# Nanobody substitutions against a Xylella fastidiosa fimbrial protein

The target is a fimbrial protein from Xylella fastidiosa: MSVAEADQGLISVRIDATQDKSMLPGVLGITPATDAASNVGIELVDVLNGNEHKIVFGQAIALGRTPVNASSTLQLPMRGRYIQTQTGKVGPGTANGTATFTVEYQ

The starting nanobody, numbered sequentially along its chain: QVQLQESGGGSVQAGGSLRLSCVASGSIFTPYIMDWYRQAPGKQRELVAGILSSGRTNYGDFVKGRFTISRDNAKNTVYLQMDSLKPEDTAVYYCAAVSSPYVDGSYDYWGHGTQVTVSS

Predicted starting complex, target first:
């Protein structure tokens, strides 16, 4: 651990997931399974500054710089919602999704 | 408040064509989904065709190749072109709309229906 004063930098988060076949913005595809639901995906949004923004998979979201002389907490509030991706009915079944978070320090 | 009104129904001989229209009125036109359903007497209501706000379409299995759904945003209207009609297509046809993409927050709007009768 360095005792140097360089303890600040830009913190970003990149979120990666398999986009739903519909290509709807911010919508990841559910995990394929024999009992998987049909016509549904998972929309991810961040809620930075109180407004929803659809996640752009693979694109970094800047959160801010780490404060000097304090333990730092930077938050990325998020919501996930089930969204109908095809006309007709949403089919029954499991609807699981996976996203990977990568924290970047610059 | 959205209201849906179907038109274009009527009687036609087998092999003929009809074009159904669904006009949305009210404060909001661009519903997330616009669908056509049909119901024959004694049968369950079934999906005929649907179109998402993205333009993506879907058709019931019995329809393949005979019907085409489209929309005209300038007129707040969705169309169902029905070709090669069969007596089995006789039913009341309903337009339906889903205003929200979210599964737990959707509102469904339904028209009153228009009769299609196909005779031999």
């Amino acid at each position: 651990m360095s005792v140097a004063e360089a303890d600040q930098g830009l913190i970003s988060v990149r979120i990666d997931a398999t986009q739903d076949k519909s290509m709807l913005p911010g919508v990841l595809g559910i995990t394929p399974a024999t009992d998987a639901a049909s016509n549904v995906g998972i929309e991810l949004v961040d809620v930075l500054n109180g407004n929803e923004h659809k996640i752009v998979f693979g694109q970094a979201i800047a959160l801010g710089r780490t404060p000097v002389n304090a333990s730092s907490t930077l938050q990325l509030p998020m919501r996930g919602r089930y969204i109908q991706t095809q006309t007709g009915k949403v089919g029954p079944g499991t609807a699981n999704g996976t996203a990977t978070f990568t924290v970047e320090y610059q | 408040q959205v209201q849906l009104q179907e038109s274009g129904g009527g009687s036609v001989q087998a092999g003929g064509s009809l074009r159904l229209s669904c006009v949305a009125s009210g404060s909001i036109f661009t519903p997330y989904i616009m669908d056509w359903y049909r119901q024959a007497p004694g049968k369950q209501r079934e999906l005929v065709a649907g179109i998402l706000s993205s333009g993506r379409t879907n058709y019931g299995d019995f329809v393949k190749g005979r019907f085409t759904i489209s929309r005209d945003n300038a007129k707040n209207t969705v169309y169902l072109q029905m070709d090669s009609l069969k007596p089995e297509d006789t039913a009341v046809y309903y337009c339906a709309a889903v205003s929200s993409p979210y599964v737990d927050g959707s509102y469904d709007y339904w028209g009153h229906g228009t009769q299609v009768t196909v005779s031999s």

All structures and binding changes here are computed predictions, not laboratory measurements.

## Y32A, I33V and L52Q

What do Y32A, I33V and L52Q do together? In the starting design, our first reference, binder Y32 rests on target Q84 and hydrogen-bonds to its backbone. Binder I33 lies against target Q84 and T87, and binder L52 against target Q86 and T87.

Predicted binding is weaker, with no reliable pose to show new contacts. Lost nonpolar surface in CDR1 and CDR2 may contribute.

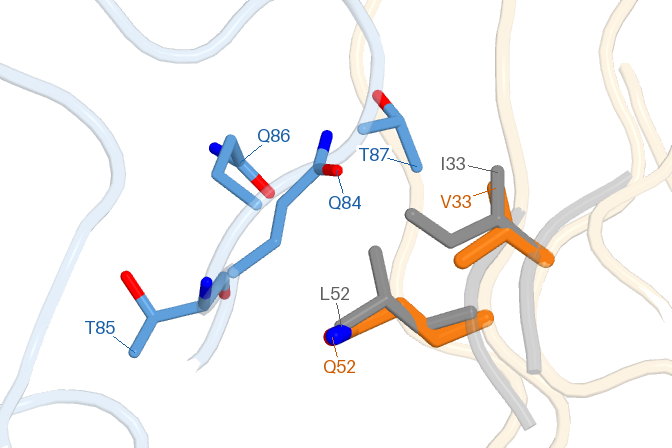
L52Q and I33V are overlaid on the reference pose near target Q84, T85, Q86 and T87, with old side chains gray, new ones orange and target residues blue. Here and below, any dashes link polar atoms that lie close in one sampled model; some don't hold up in repeat predictions, and the text doesn't count them.

## D35F, G50L and L52F

How does the interface respond to D35F, G50L and L52F? In CDR1, D35 hydrogen-bonds to the backbone of target G88. In CDR2, G50 grazes target T87, while L52 meets target Q86 and T87.

The combination is expected to hurt, and its placement is uncertain. Phenylalanine cannot make aspartate's hydrogen bond, a possible cost, but the three effects cannot be separated here.

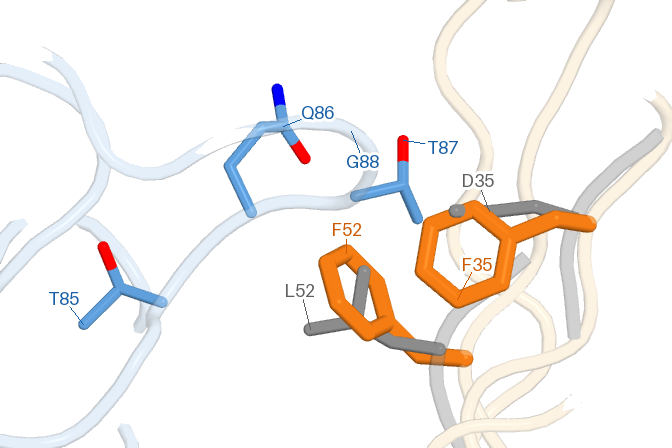
L52F and D35F are superimposed on the reference pose beside target T85, Q86, T87 and G88.

## R56G

What follows from R56G, which removes a CDR2 side chain that only brushes target K21, S22 and T87?

This design has weaker predicted binding and no dependable pose. Arginine may offer more polar contact than its light touch suggests, or glycine may loosen the loop.

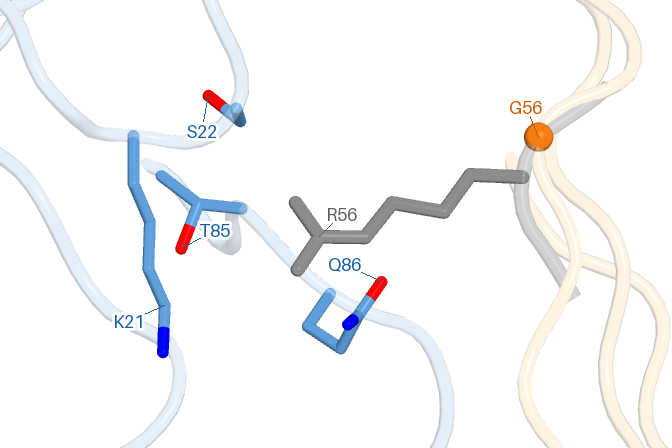
R56G appears with target K21, S22, T85 and Q86.

## I33Y

How does I33Y fare, placing an aromatic ring where CDR1's isoleucine sits against target Q84 and T87?

It is expected to hurt. The ring's contacts are unresolved, but this spot may suit a compact hydrophobic side chain better than a long, bulky one.

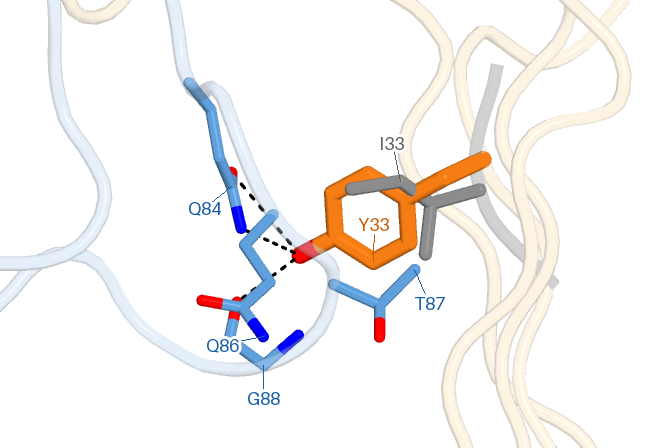
I33Y is shown beside target Q84, Q86, T87 and G88.

## Y102R

What does Y102R do in CDR3, where tyrosine hydrogen-bonds to target E43 and lies against both E43 and R81 on the target's strands?

Predicted binding weakens, and the arginine cannot be placed with confidence. Although a positive charge could pair with target E43, it might also repel target R81. A neutral ring with a hydroxyl plausibly suits both neighbours.

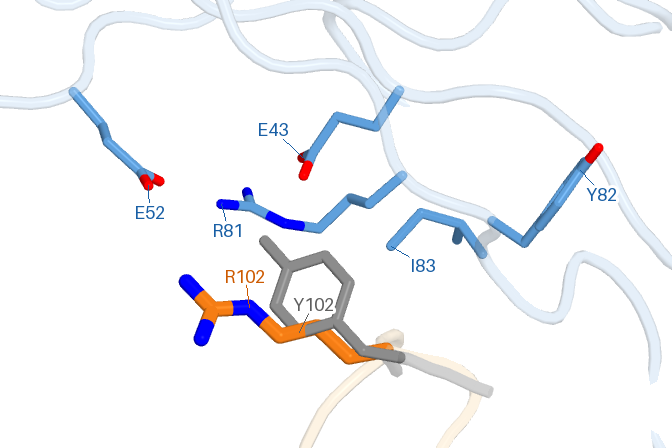
Y102R is drawn with target E43, E52, R81, Y82 and I83.

## I33N, I51S and P101G

What comes of combining I33N, I51S and P101G? Binder I33 contacts target Q84 and T87, and binder I51 just reaches that threonine. In CDR3, P101 rests on target I83 and shares a backbone hydrogen bond with target Q84.

The set is expected to hurt, leaving the new contacts unclear. Two hydrophobic side chains become polar and a rigid residue becomes flexible, any of which could matter.

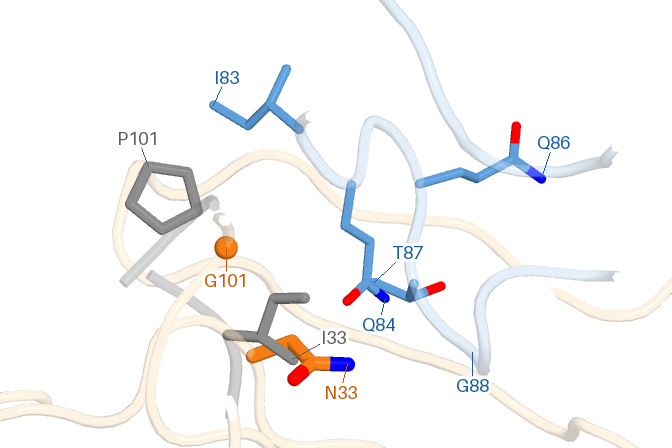
I33N and P101G appear near target I83, Q84, Q86, T87 and G88.

## P101F

What happens with P101F alone, replacing the proline that sits on target I83 and pairs backbones with target Q84?

Predicted binding is weaker, and no trustworthy pose emerges. Phenylalanine supplies ample nonpolar surface, so proline's value may lie in its compactness or its restraint of the CDR3 backbone.

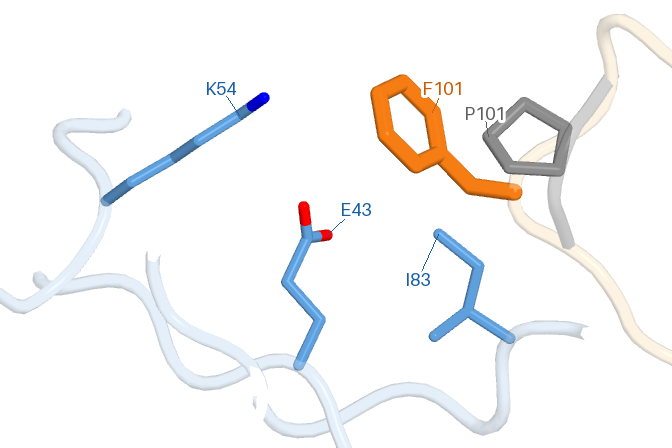
P101F is shown with target E43, K54 and I83.

## L52H, N58Y and Y102K

How do L52H, N58Y and Y102K compare with the reference? Binder L52 touches target Q86 and T87, and CDR2's N58 touches target Q86. Binder Y102 spans target E43 and R81, hydrogen-bonding to the glutamate.

Together they are expected to hurt, and the geometry is unsettled. Lysine may share arginine's difficulty at binder position 102, though the CDR2 substitutions could also be responsible.

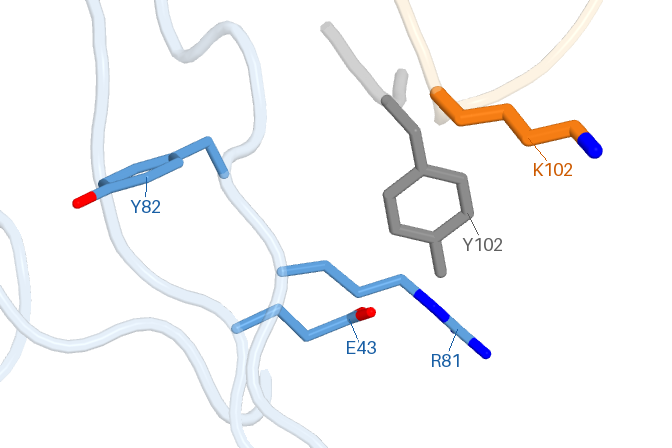
Y102K is laid over the reference pose beside target E43, R81 and Y82.

## D35S, I51V and T57E

What is the effect of D35S, I51V and T57E? Binder D35 bonds to the backbone of target G88. In CDR2, I51 skims target T87, and T57 has no lasting contact.

The result is weaker predicted binding, without a credible pose. Serine may be too short to keep the hydrogen bond, but this design does not isolate it.

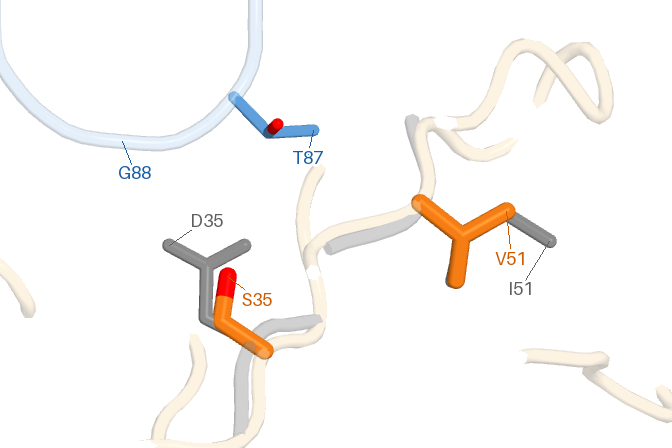
D35S and I51V are overlaid on the reference pose near target T87 and G88.

## L52T

How does L52T, a shorter and more polar side chain, affect the binder where leucine lies along target Q86 and T87?

The substitution is expected to hurt. Its contacts remain uncertain, but threonine probably covers less of this target loop.

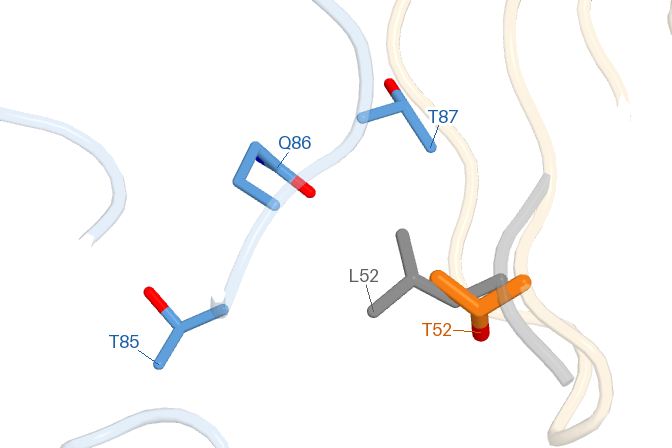
L52T is superimposed on the reference pose with target T85, Q86 and T87.

## D35S, L52I and Y102N

What if D35S, L52I and Y102N change all three CDRs at once? The aspartate bonds to target G88, the leucine meets target Q86 and T87, and the tyrosine engages target E43 and R81.

Predicted binding comes out weaker, and the arrangement is unreliable. Shorter polar side chains may miss their partners, and isoleucine's different branching may alter the fit.

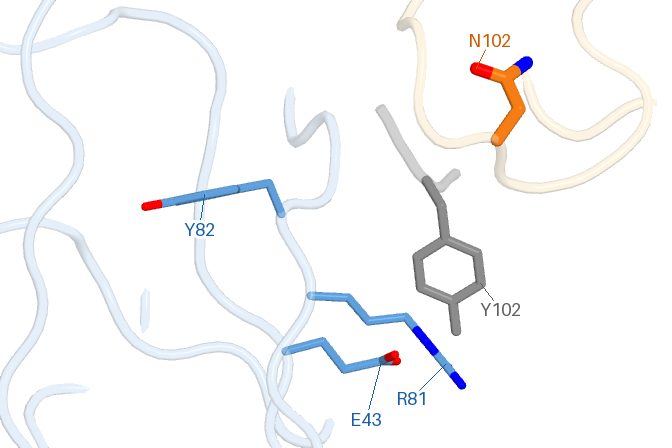
Y102N is placed on the reference pose near target E43, R81 and Y82.

## D35V

What does D35V do by itself, at the binder position that hydrogen-bonds to the backbone of target G88?

Valine is expected to hurt. No firm pose confirms the cause, but its side chain cannot accept a hydrogen bond, which suggests that this polar link matters.

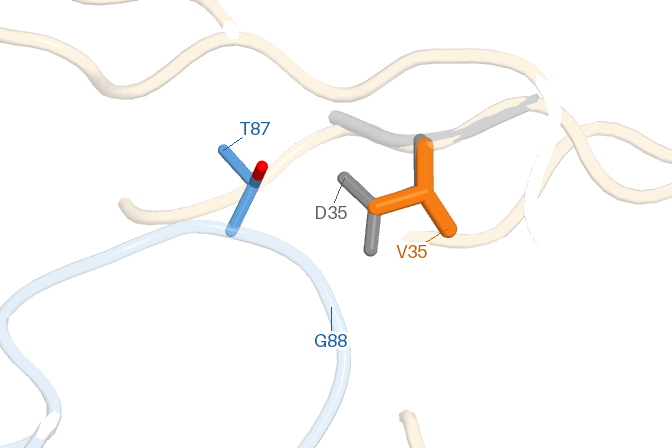
D35V is overlaid on the reference pose beside target T87 and G88.

## L52S

Where does L52S lead, putting a small hydroxyl side chain in place of the leucine against target Q86 and T87?

Predicted binding is weaker, so the starting design remains the reference. Serine's placement is unclear, though like threonine it may offer the loop too little surface.

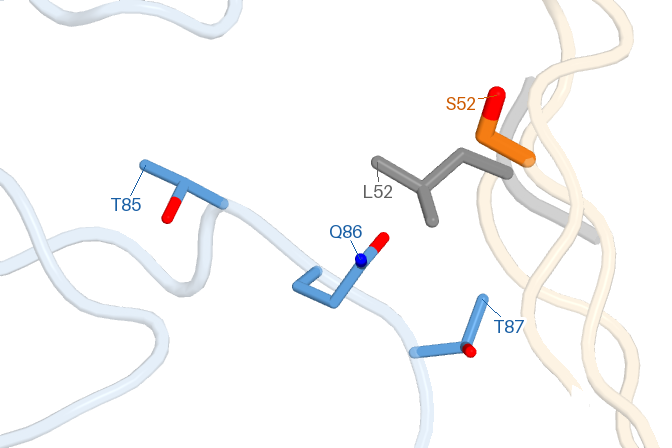
L52S is laid onto the reference pose with target T85, Q86 and T87.

## L52F

And what about L52F alone, exchanging the same leucine on target Q86 and T87 for an aromatic ring?

Predicted binding is stronger, and this design becomes the reference. Binder F52 keeps both contacts and extends to target T85, while binder N58 now rests against target T87. The broad ring likely covers the loop more fully. Its earlier showing alongside D35F and G50L therefore probably reflects one or both companions.

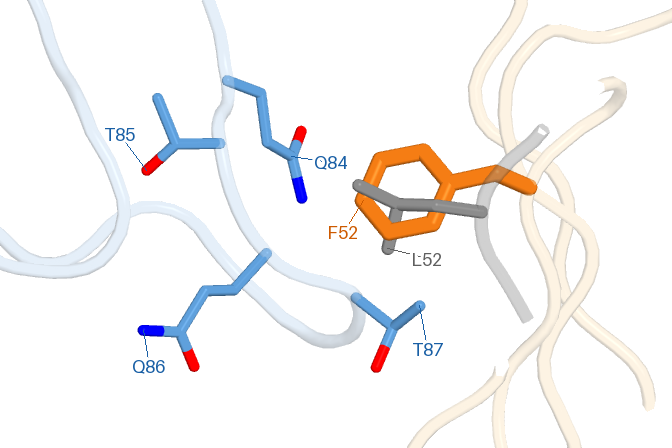
L52F appears beside target Q84, T85, Q86 and T87.

## S99D

What results from S99D, which adds a negative charge at a CDR3 position with no persistent target contact?

It is expected to help and joins L52F in the reference. Aspartate has no stable partner on the target either, so contacts do not explain the gain. An effect on loop shape or longer-range electrostatics is possible.

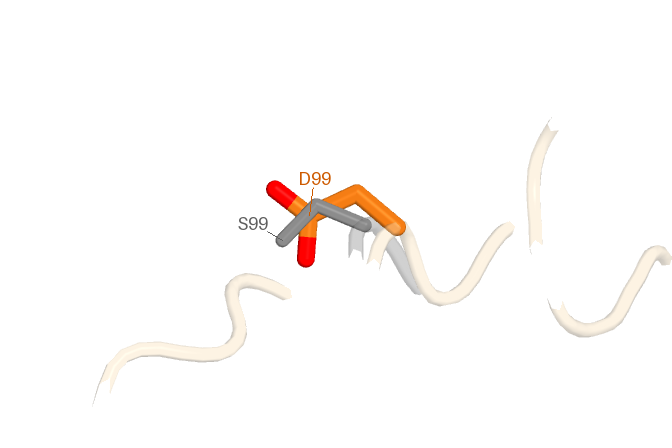
S99D is shown with no target residue near enough to draw.

## Y32M, I33E and V98M

How does this reference take Y32M, I33E and V98M? Binder Y32 touches target Q84 and bonds to its backbone, binder I33 lies on target Q84 and T87, and CDR3's V98 grazes target Q84 and G88.

Predicted binding is much weaker, with no dependable pose. Forcing a charge into the isoleucine's packing site is a plausible cause, although neither methionine can be excluded.

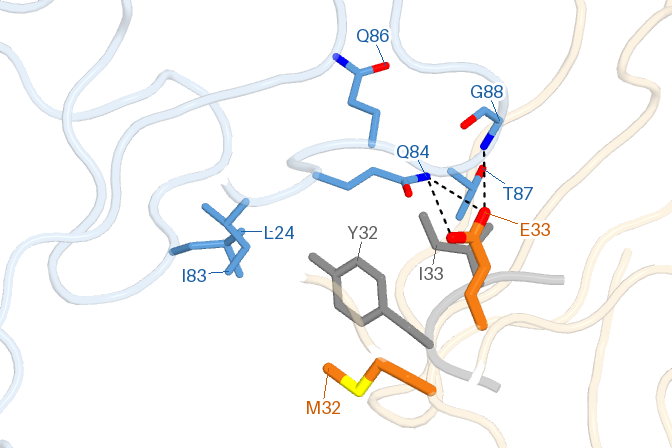
I33E and Y32M are drawn with target L24, I83, Q84, Q86, T87 and G88.

## I51T, N58L and P101Y

What do I51T, N58L and P101Y bring? Binder I51 brushes target T87, which binder N58 now both touches and hydrogen-bonds to. Binder P101 sits on target I83 and pairs backbones with target Q84.

They are expected to hurt greatly, and the new contacts cannot be established. Leucine lacks asparagine's hydrogen-bonding amide and tyrosine lacks proline's rigidity, so two parts of the interface may suffer together.

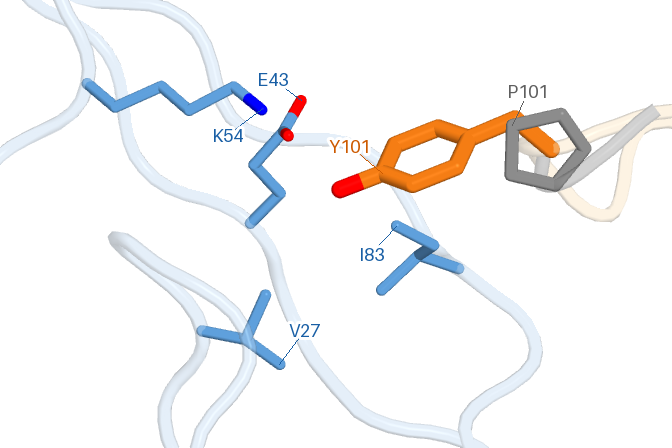
P101Y is superimposed on the reference pose near target V27, E43, K54 and I83.

## Y32E, T57A and V98I

What happens with Y32E, T57A and V98I? Binder Y32 leans on target Q84 and bonds to its backbone, binder T57 has no regular partner, and binder V98 lightly touches target Q84 and G88.

Predicted binding is stronger, and all three enter the reference. Binder E32 and A57 make no steady contact, and I98 keeps valine's light touch. Elsewhere, binder N58 gains a hydrogen bond to the backbone of target T87 and framework W110 settles against target K89, while binder V103 loses contact with target I83. A shift toward the target loop may outweigh the lost contacts, but no single substitution can be credited.

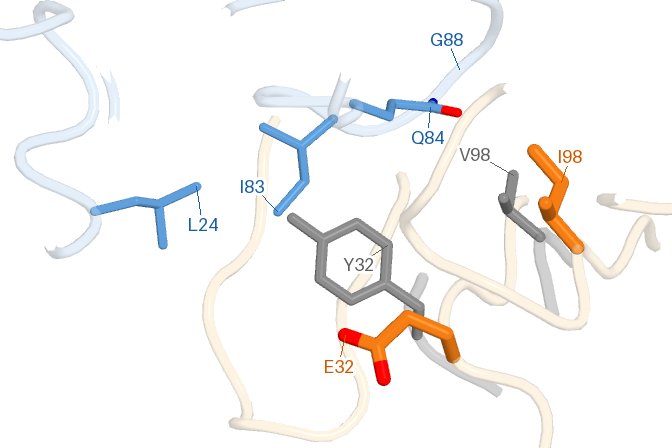
Y32E and V98I appear with target L24, I83, Q84 and G88.

## What does this target want from a binder?

The best design carries Y32E, L52F, T57A, V98I and S99D. Its predicted binding is much stronger than the starting design's, and its interface is modelled with moderate confidence.

Its sequence is: QVQLQESGGGSVQAGGSLRLSCVASGSIFTPEIMDWYRQAPGKQRELVAGIFSSGRANYGDFVKGRFTISRDNAKNTVYLQMDSLKPEDTAVYYCAAIDSPYVDGSYDYWGHGTQVTVSS

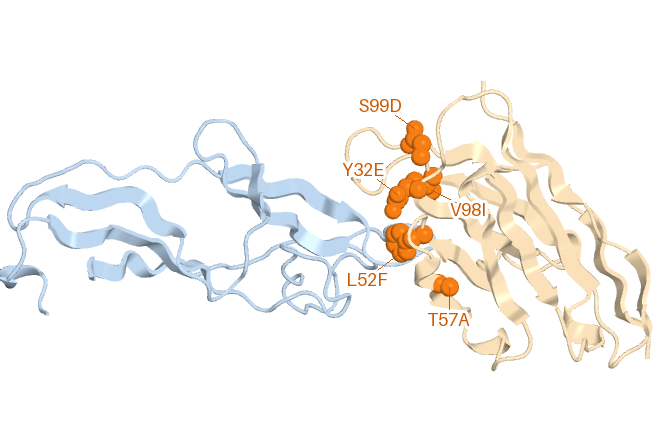
The whole final complex shows the target in pale blue and the binder in pale orange, with side chains that differ from the start as orange spheres.

Along the target's T85–K89 loop, the predictions favor broad packing combined with polar links. Phenylalanine at binder position 52 covers target T85 to T87, and compact, hydrophobic I33 in the binder fits against target Q84 and T87. Binder D35, R56 and N58 supply hydrogen bonds to the backbones of target G88, T85 and T87, respectively. Framework L47 rests on target G88, while target K89 forms a salt bridge with binder D108 and lies against binder W110, though these three binder positions are untested.

On the target's strands, the predictions favor a CDR3 that pairs backbones, with binder P101 meeting target Q84 and binder V103 meeting target Y82. Between them, tyrosine at binder position 102 bonds to target E43 and lies across target R81 and I83. Aspartate at binder position 99 is also favored despite lacking steady contact, and binder Y32 is replaceable in at least one combination.

Single substitutions argue against small polar residues at binder position 52, tyrosine at 33, valine at 35, glycine at 56, phenylalanine at 101 and arginine at 102. Overall, the predictions favor covering more of the target loop while preserving the CDR3 pairing and the hydrogen bonds to that loop.